The starting design was a 77-residue helical minibinder directed at a toll/interleukin-1 receptor domain-containing protein from Alphaproteobacteria.

Target sequence: MIFISYAKEDHAFACELYLGLFSVGLDPWMDKPPPPHQINGLQVGQRWEAVLNAKIRAADHVLLLLSPRSVRKRGYVQTEFRMALRLMNEMPDDQVFVLPVVSEKCDVPSLRVGQIDLLDLQWEEVRQADIPTFVSRLALAAQGVRP

Starting binder sequence: SEEERIHRRLMKEFKRAKKRIEELFEELGDVPQIKYIFLEYLAERAKDADVEELRRLVGYLSFFVVALEIKLAKKRQ

Here is the predicted structure of the unmutated complex.
Amino acid sequence: MIFISYAKEDHAFACELYLGLFSVGLDPWMDKPPPPHQINGLQVGQRWEAVLNAKIRAADHVLLLLSPRSVRKRGYVQTEFRMALRLMNEMPDDQVFVLPVVSEKCDVPSLRVGQIDLLDLQWEEVRQADIPTFVSRLALAAQGVRP
Amino acid sequence: SEEERIHRRLMKEFKRAKKRIEELFEELGDVPQIKYIFLEYLAERAKDADVEELRRLVGYLSFFVVALEIKLAKKRQ
């Protein structure tokens, strides 16, 4: 499962990313997914903080959608970023867990949690037109093309 | 115009990929309903897509074809 962390203002881009990931056979999750996947998101009556925390802890990867809006947001988006980095501190150094994606030019912030800073991670700039190519590369990596 | 020519080419590619996916659905059998609905959702978007969106939708279908072909190959082992 790939958890998609995004600011609400980036919802349209996150939805296209979700569809791309689904098309290549990966398993995306986001709180408000696009049609026809709404049943897979948050449901009426759920405790959304508890659900989000459980999904991040269960994820194989956490995709951090970085934009001018998400990098300056206070609130739960920043909590999700820090939680993902916290979990990464408990993993082997060669495990790819956090996937930083820059959808629009922004200053990627220093966001240090333990021994890991967001700035230490390789990120990729992905515009909407780049989504098919990006998700294809992720799918190949997941199939064990890596050494 | 050049844009209209590109759009016609992309629409032809979209339709070819959609047909191939439908064939793969039949060959695989037991395909989850969500995948049929996903294909029809993308087809609906394609009806009014400009060149930029249509190129992206063709990309999604192209990779969907590949994913289904891999699944079919594994089933026939």
């Amino acid at each position: 499962m790939i958890f998609i962390s995004y600011a609400k203002e980036d919802h349209a881009f996150a939805c296209e990313l979700y569809l791309g990931l689904f098309s290549v056979g990966l398993d995306p999750w986001m709180d408000k997914p696009p049609p026809p996947h709404q049943i897979n998101g948050l449901q009426v009556g759920q405790r959304w903080e508890a659900v989000l925390n459980a999904k991040i802890r269960a994820a194989d990867h956490v995709l951090l959608l970085l934009s001018p809006r998400s990098v300056r947001k206070r609130g739960y988006v920043q909590t999700e970023f820090r939680m993902a980095l916290r979990l990464m501190n408990e993993m082997p150094d060669d495990q790819v867990f956090v996937l930083p994606v820059v959808s629009e030019k922004c200053d990627v912030p220093s966001l240090r949690v333990g021994q890991i800073d967001l700035l230490d991670l390789q990120w990729e700039e992905v515009r909407q037109a780049d989504i098919p190519t990006f998700v294809s590369r992720l799918a190949l990596a997941a199939q064990g093309v890596r050494p | 115009s050049e844009e209209e020519r590109i759009h016609r080419r992309l629409m032809k590619e979209f339709k070819r990929a959609k047909k191939r996916i439908e064939e793969l659905f039949e060959e695989l059998g037991d395909v989850p309903q969500i995948k049929y609905i996903f294909l029809e959702y993308l087809a609906e978007r394609a009806k009014d897509a400009d060149v930029e969106e249509l190129r992206r939708l063709v990309g999604y279908l192209s990779f969907f074809v590949v994913a289904l072909e891999i699944k079919l190959a594994k089933k026939r082992q």

The binder rested on the target through its second and third helices. On helix 2, I34, K35, I37, F38 and Y41 covered a largely nonpolar patch formed by target L19, F22 and S23 and the loop residues P35, P36 and H37. Binder R45 and, from helix 3, R56 formed salt bridges with target E16, while binder Y60 hydrogen-bonded to that glutamate's side chain and backbone. Further along helix 3, F63 lay against target V24, P132 and S136, and A67 touched target V24.

All structures and effects described here came from computation and remain predictions, untested by experiment. Each step edited the best design so far, called the template.

## Step 1: R45K

Binder R45, a salt-bridge partner of target E16, became lysine. Predicted affinity fell, and the starting design remained the template. The variant could not be placed reliably on the target. Since the charge was preserved, arginine's reach or its broader hydrogen-bonding group may have mattered.

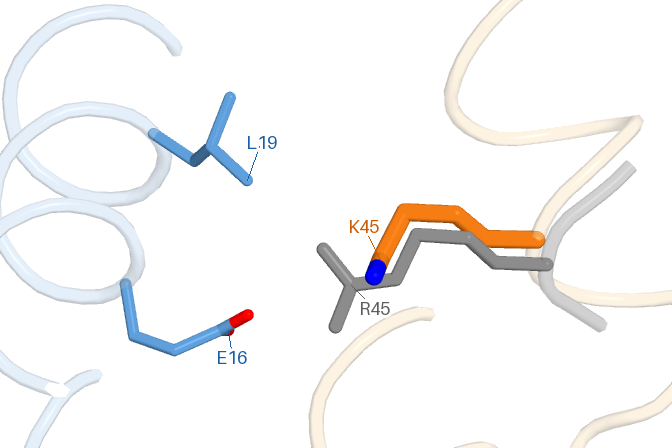
R45K near target E16 and L19, with the old side chain gray, the new one orange and target residues blue. Each close-up shows one of several predicted models, with close polar atoms joined by dashes; the text follows the consensus of the predictions, so the two can differ.

## Step 2: K35Y, S62A, A67F

Binder K35 had rested on target F22 and A67 on target V24, while S62 had no consistent partner. Together the edits gave a predicted gain, and all three entered the template. Y35 stayed on target F22, A62 remained free of steady contacts, and F67 spanned target V24 and G25. New hydrogen bonds joined binder R56 to target Q128 and the backbone of binder F64 to that of target S23. The aromatic rings plausibly buried more surface, though this step could not apportion the credit.

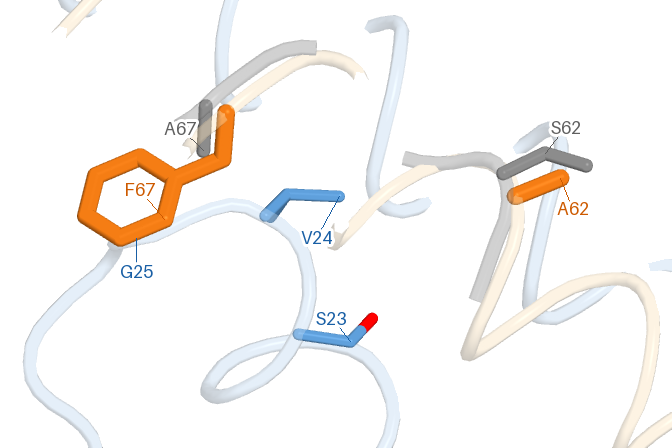
A67F and S62A, with target S23, V24 and G25.

## Step 3: I70R

Arginine replaced binder I70, a helix 3 residue with no persistent target contact. The result was a large predicted loss, and the edit was dropped. No dependable binding arrangement emerged, and the isoleucine's contacts offered no explanation.

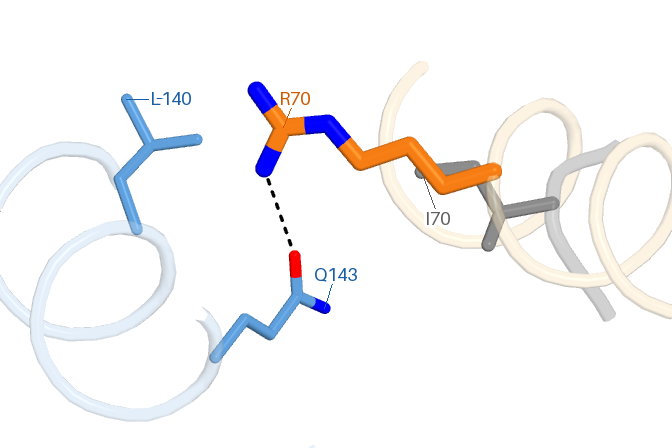
I70R beside target L140 and Q143.

## Step 4: F67A

Binder F67, lying over target V24 and G25, was returned to alanine. The predicted effect was negative, so the template kept F67. The variant's position on the target was uncertain. This reversal isolated one edit from step 2 and suggested that the ring contributed, probably by covering surface that a methyl group could not reach.

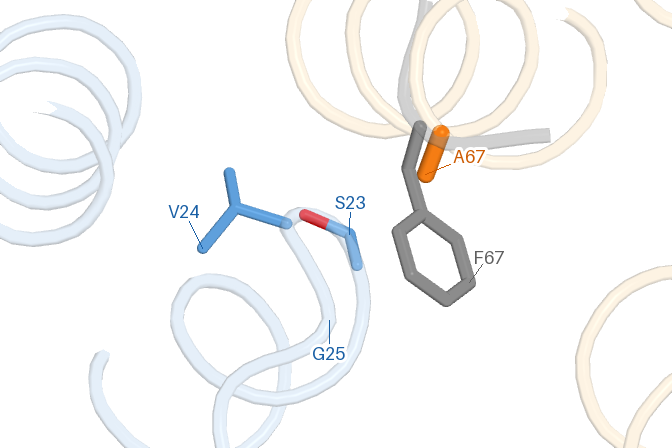
F67A next to target S23, V24 and G25.

## Step 5: F63N

Binder F63, which leaned on target V24, P132 and S136, was exchanged for asparagine. Predicted affinity rose sharply, and this variant became the template. N63 still touched target V24 and added a hydrogen bond to the backbone of target P132. A proline backbone offers a carbonyl acceptor, so a compact amide able to donate to it probably suited this spot better than a bulky ring.

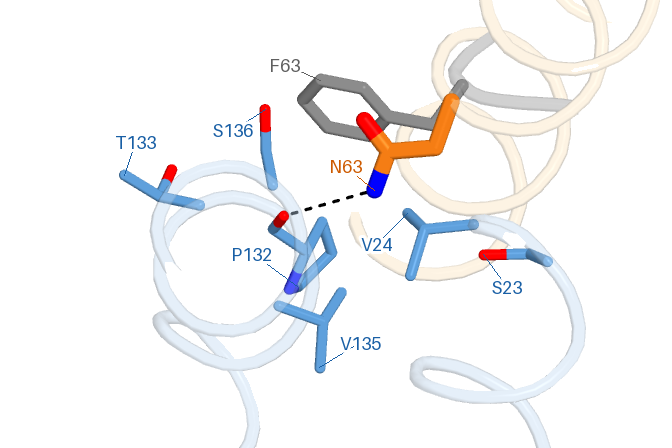
F63N among target S23, V24, P132 and S136.

## Step 6: I70R

The I70R edit was made on the N63 template, where binder I70 just grazed target Q143. Predicted affinity was essentially unchanged, and I70 stayed. R70 lay against target Q143 and hydrogen-bonded to it, perhaps gaining little over bonding to water. The templates here and in step 3 differed only at position 63, so the effect of I70R depended on its background.

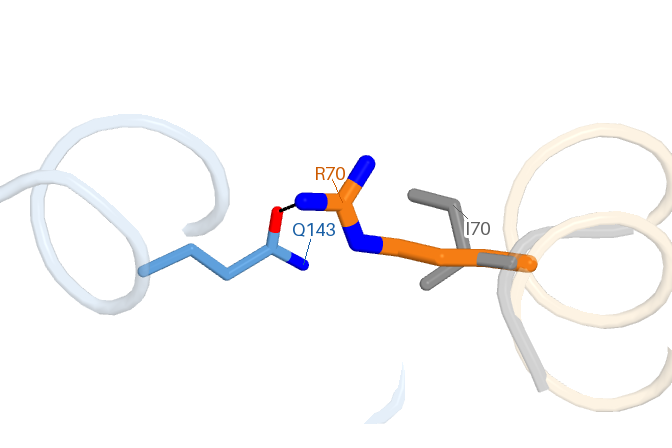
I70R alongside target Q143.

## Step 7: F38Y, R45K, R56Q

Binder F38 had covered target L19, F22 and S23. Both arginines had paired with target E16, and R56 also met target Q128 and P132. The combination brought a large predicted loss and was set aside.

Y38 retained the ring's contacts and hydrogen-bonded to the target L19 backbone, K45 kept a salt bridge, and Q56 hydrogen-bonded to target E16 and Q128. The interface thus looked well connected, but the salt bridge from position 56 was gone. That loss, or the cost of burying a hydroxyl, may have outweighed the new bonds.

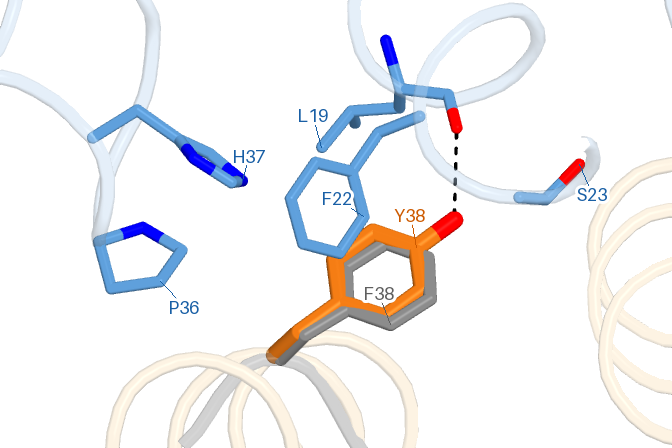
F38Y with target L19, F22, S23, P36 and H37.

## Step 8: R55E

The charge was reversed at binder R55, which had no regular contact with the target. The predicted effect was neutral, and the template stood. E55 found no partner either, suggesting that charge mattered little at this helix 3 position.

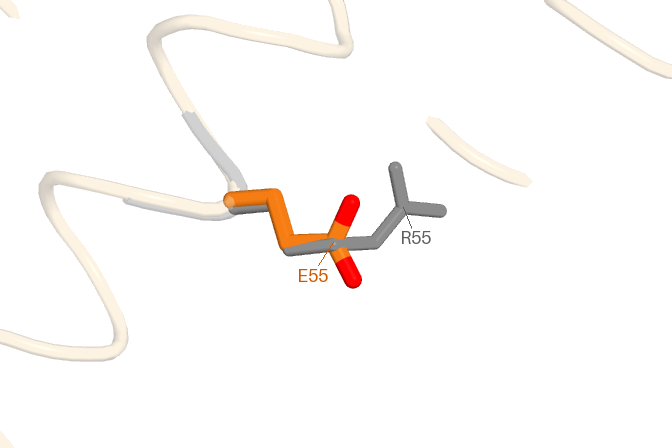
R55E on the binder, with no target residue near enough to draw.

## Step 9: Y35F, A43E, R45H

Before these helix 2 edits, binder Y35 touched target F22, A43 had no lasting contact, and R45 paired with target E16. Predicted affinity fell steeply, and none was kept. The complex was too uncertain for contacts to be read. Histidine is shorter than arginine and mostly uncharged, making a lost salt bridge a plausible cause, although the other edits could have contributed.

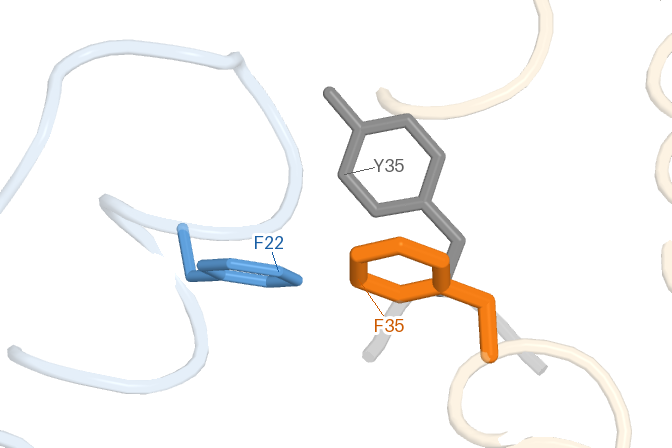
Y35F near target F22, with the variant superimposed on the earlier design's pose.

## Step 10: I34L, F38Y, R56D

Binder I34 had nestled against target F22, P36 and H37, F38 against target L19, F22 and S23, and R56 against target E16, Q128 and P132. The predicted effect was strongly negative, leaving the template as it was.

The binder shifted in the model: L34 met target I2, Y38 met target F97 and L99, and D56 only brushed target Q122. Binder Y60 also lost contact with target L19. Repulsion between aspartate and target E16 may have helped dislodge it from the original site.

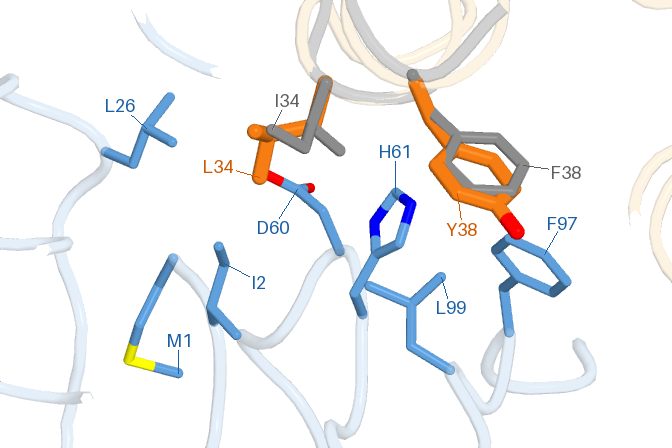
F38Y and I34L near target I2, F97 and L99, with the old binder superimposed on the new pose.

## Step 11: R45K, R56H, N63L

These edits replaced both arginines paired with target E16, along with the asparagine bonded to the target P132 backbone. A large predicted loss followed, and the variant was discarded. It had no well-defined placement. Leucine's side chain cannot hydrogen-bond and histidine is a poor substitute for arginine's charge, so two polar anchors were probably weakened at once.

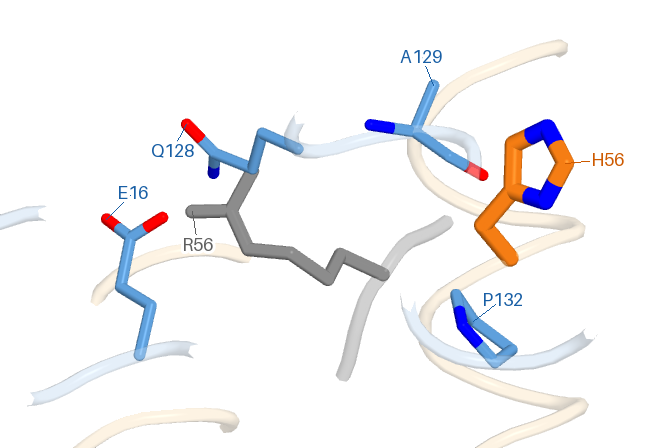
R56H amid target E16, Q128, A129 and P132.

## Step 12: Y35V, F38W, R45Q

Binder Y35 and F38 had shared target F22, with F38 also on target L19 and S23, while R45 engaged target E16. Predicted affinity dropped far below that of the template, which was retained.

V35 scarcely reached target F22, W38 held target F22 and S23 but not L19, and Q45 had no stable partner. Binder I34 also came away from target F22 and H37, and Y41 from target L19. Helix 2 appeared to have loosened, possibly through tryptophan's bulk combined with the missing salt bridge.

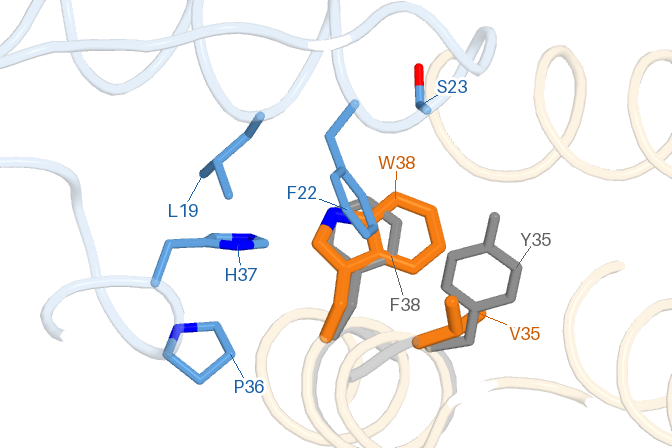
F38W and Y35V facing target L19, F22, S23, P36 and H37.

## Step 13: G59K, F67A, I70E

On binder helix 3, G59 had lightly touched target P132, F67 had covered target V24 and G25, and I70 had skimmed target Q143. The edits produced a large predicted loss and were not carried forward. No trustworthy complex was obtained. Removing F67 had already been unfavorable alone, and a lysine in glycine's small space may have added crowding.

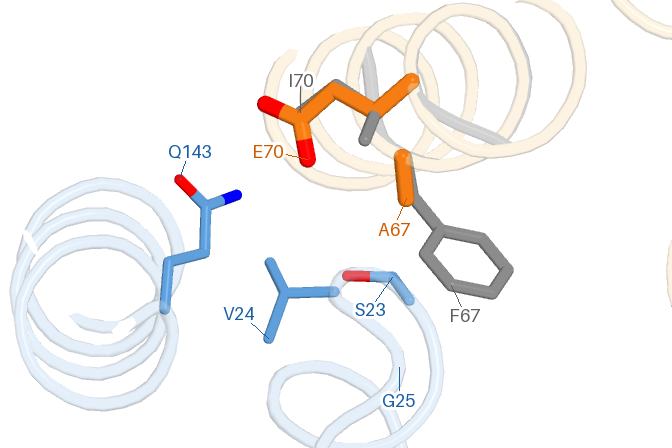
F67A and I70E with target S23, V24, G25 and Q143, the variant overlaid on the earlier design's pose.

## Step 14: I34T, R56Y, F67S

Binder I34 had contacted target F22, P36 and H37, R56 had bridged to target E16, and F67 had lain across target V24 and G25. Predicted affinity fell heavily, so the template was unchanged.

T34 made only glancing contacts, and S67 reached target V24 alone. Y56 fitted against target Q128, A129 and P132 and hydrogen-bonded to E16, but the salt bridge disappeared, as did binder Y60's bond to the E16 side chain. Reduced nonpolar coverage and weaker charge pairing probably both played a part.

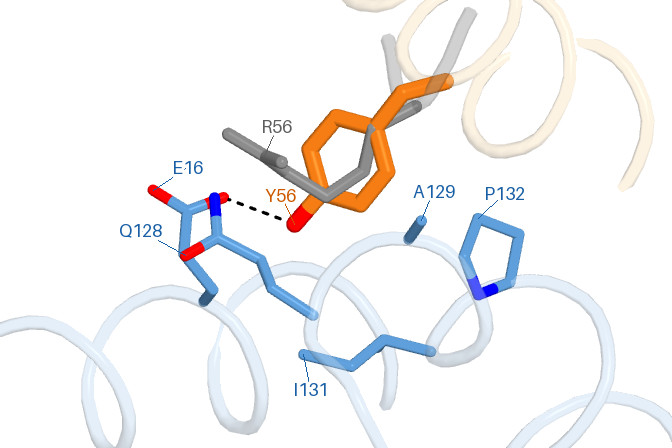
R56Y surrounded by target E16, Q128, A129, I131 and P132.

## Step 15: F38Y, R45Y, N63Y

Tyrosine replaced binder F38 on the target's L19 and F22 patch, R45 at target E16, and N63 at target V24 and P132. The predicted effect was severely negative, and all three edits were rejected. The binding geometry was unresolved. Tyrosine lacks both arginine's charge and asparagine's compactness, which may explain the result, though no single edit could be blamed.

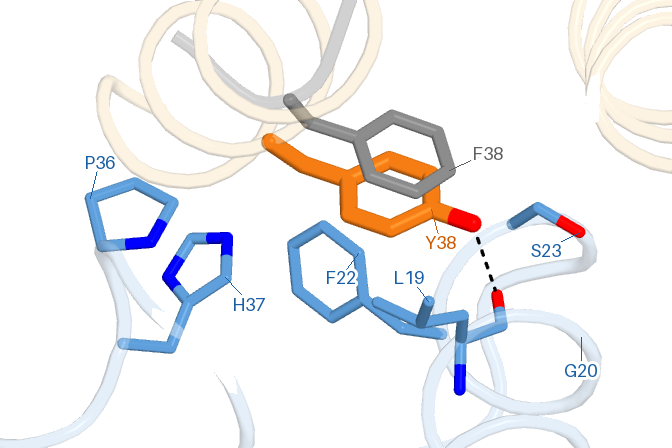
F38Y in the vicinity of target L19, G20, F22 and S23.

## Step 16: I34A

Binder I34, in contact with target F22, P36 and H37, was trimmed to alanine. Predicted affinity held about level, and the template kept isoleucine. A34 retained only a faint contact with target F22. The isoleucine's packing was apparently dispensable, perhaps because neighboring binder residues also covered target F22 and P36.

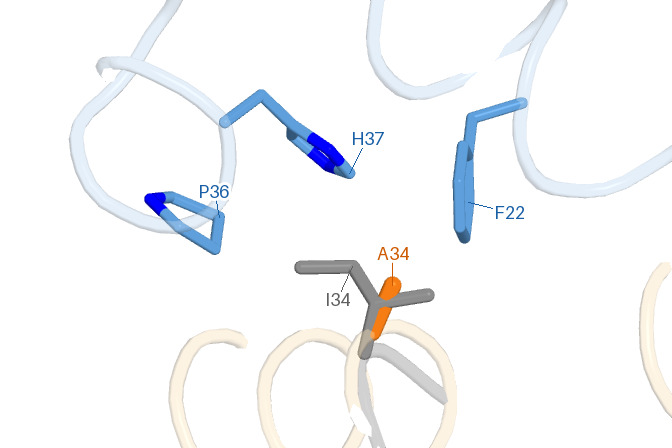
I34A by target F22, P36 and H37.

## Step 17: I37Q

Glutamine took the place of binder I37, which rested on target P36. This yielded a predicted gain, and Q37 joined the template. It rested on the same proline, so the contacts did not explain the difference. Possibly its methylene groups preserved the packing while its amide suited the surrounding water.

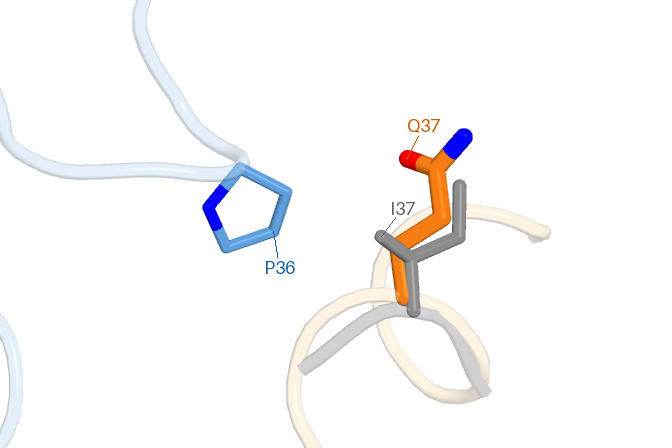
I37Q against target P36.

## Step 18: R56E

Binder R56 became glutamate, having formed a salt bridge with target E16, a hydrogen bond with target Q128 and a contact with target P132. Predicted affinity fell, and arginine was retained. E56 still hydrogen-bonded to target Q128 but put a negative charge close to target E16. Exchanging attraction for repulsion was the likely cost, in contrast to the same edit at neighboring binder R55.

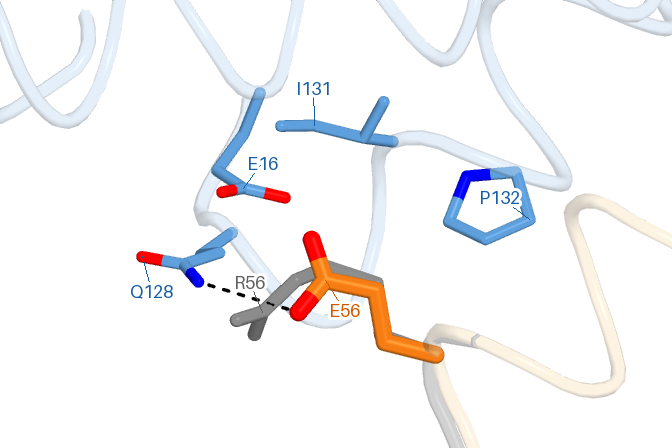
R56E with target E16, Q128, I131 and P132.

## Step 19: Y36K

Lysine replaced binder Y36, a helix 2 residue without a sustained target contact. There was no clear predicted gain or loss, and the edit was not adopted. K36 did not engage the target either, which probably explained the tolerance.

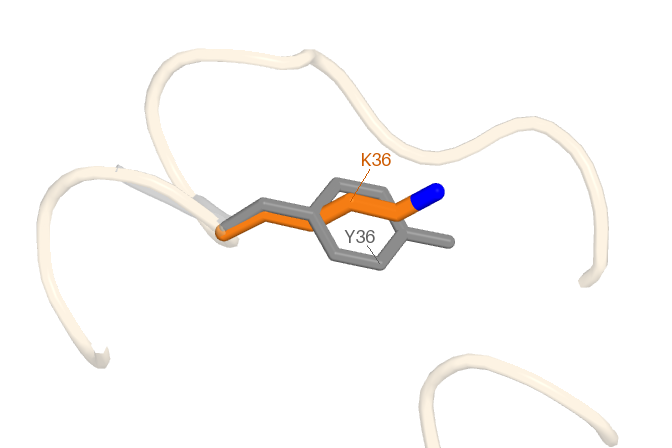
Y36K on the binder, with no target residue within drawing distance.

## The resulting design

The best design was the template from step 17, carrying K35Y, I37Q, S62A, F63N and A67F. Its predicted affinity was far above that of the start, and its interface was modelled with confidence.

Final binder sequence: SEEERIHRRLMKEFKRAKKRIEELFEELGDVPQIYYQFLEYLAERAKDADVEELRRLVGYLANFVVFLEIKLAKKRQ

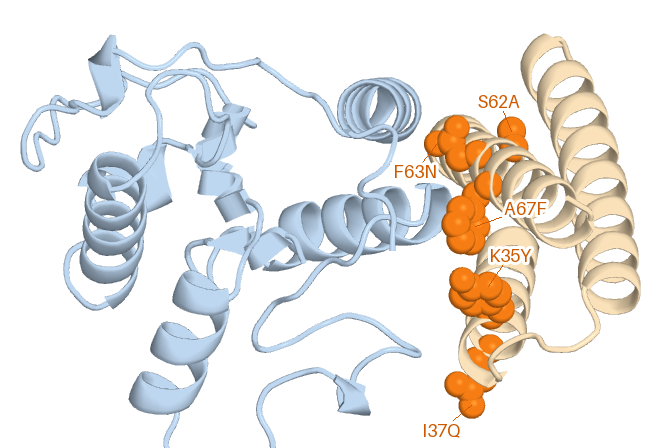
The whole final complex, with the target pale blue, the binder pale orange and side chains that differ from the start as orange spheres.

## What the predictions favored

Around target E16, the predictions favored arginines at binder positions 45 and 56, accompanied by the hydrogen bonds of Y60, which was never varied. Lysine at 45 and glutamate at 56 each lowered predicted affinity alone. Along helix 3, the preference was for a small hydrogen-bond donor, asparagine, at 63 to meet the target P132 backbone, and for a phenylalanine ring at 67 over target V24 and G25.

On helix 2, aromatic Y35, F38 and Y41 covered the target's L19, F22 and proline-loop surface, and glutamine was preferred to isoleucine at 37. Every variant replacing F38 showed a large predicted loss, but each carried other edits too, so keeping it was a cautious choice rather than a demonstrated requirement. Binder positions 34, 36 and 55 tolerated the single edits tried, whereas tolerance at 70 depended on the background.

The predictions argued against placing negative charge beside target E16, giving up either of its arginine partners, putting a bulky nonpolar group at binder position 63, or shrinking the side chain at 67.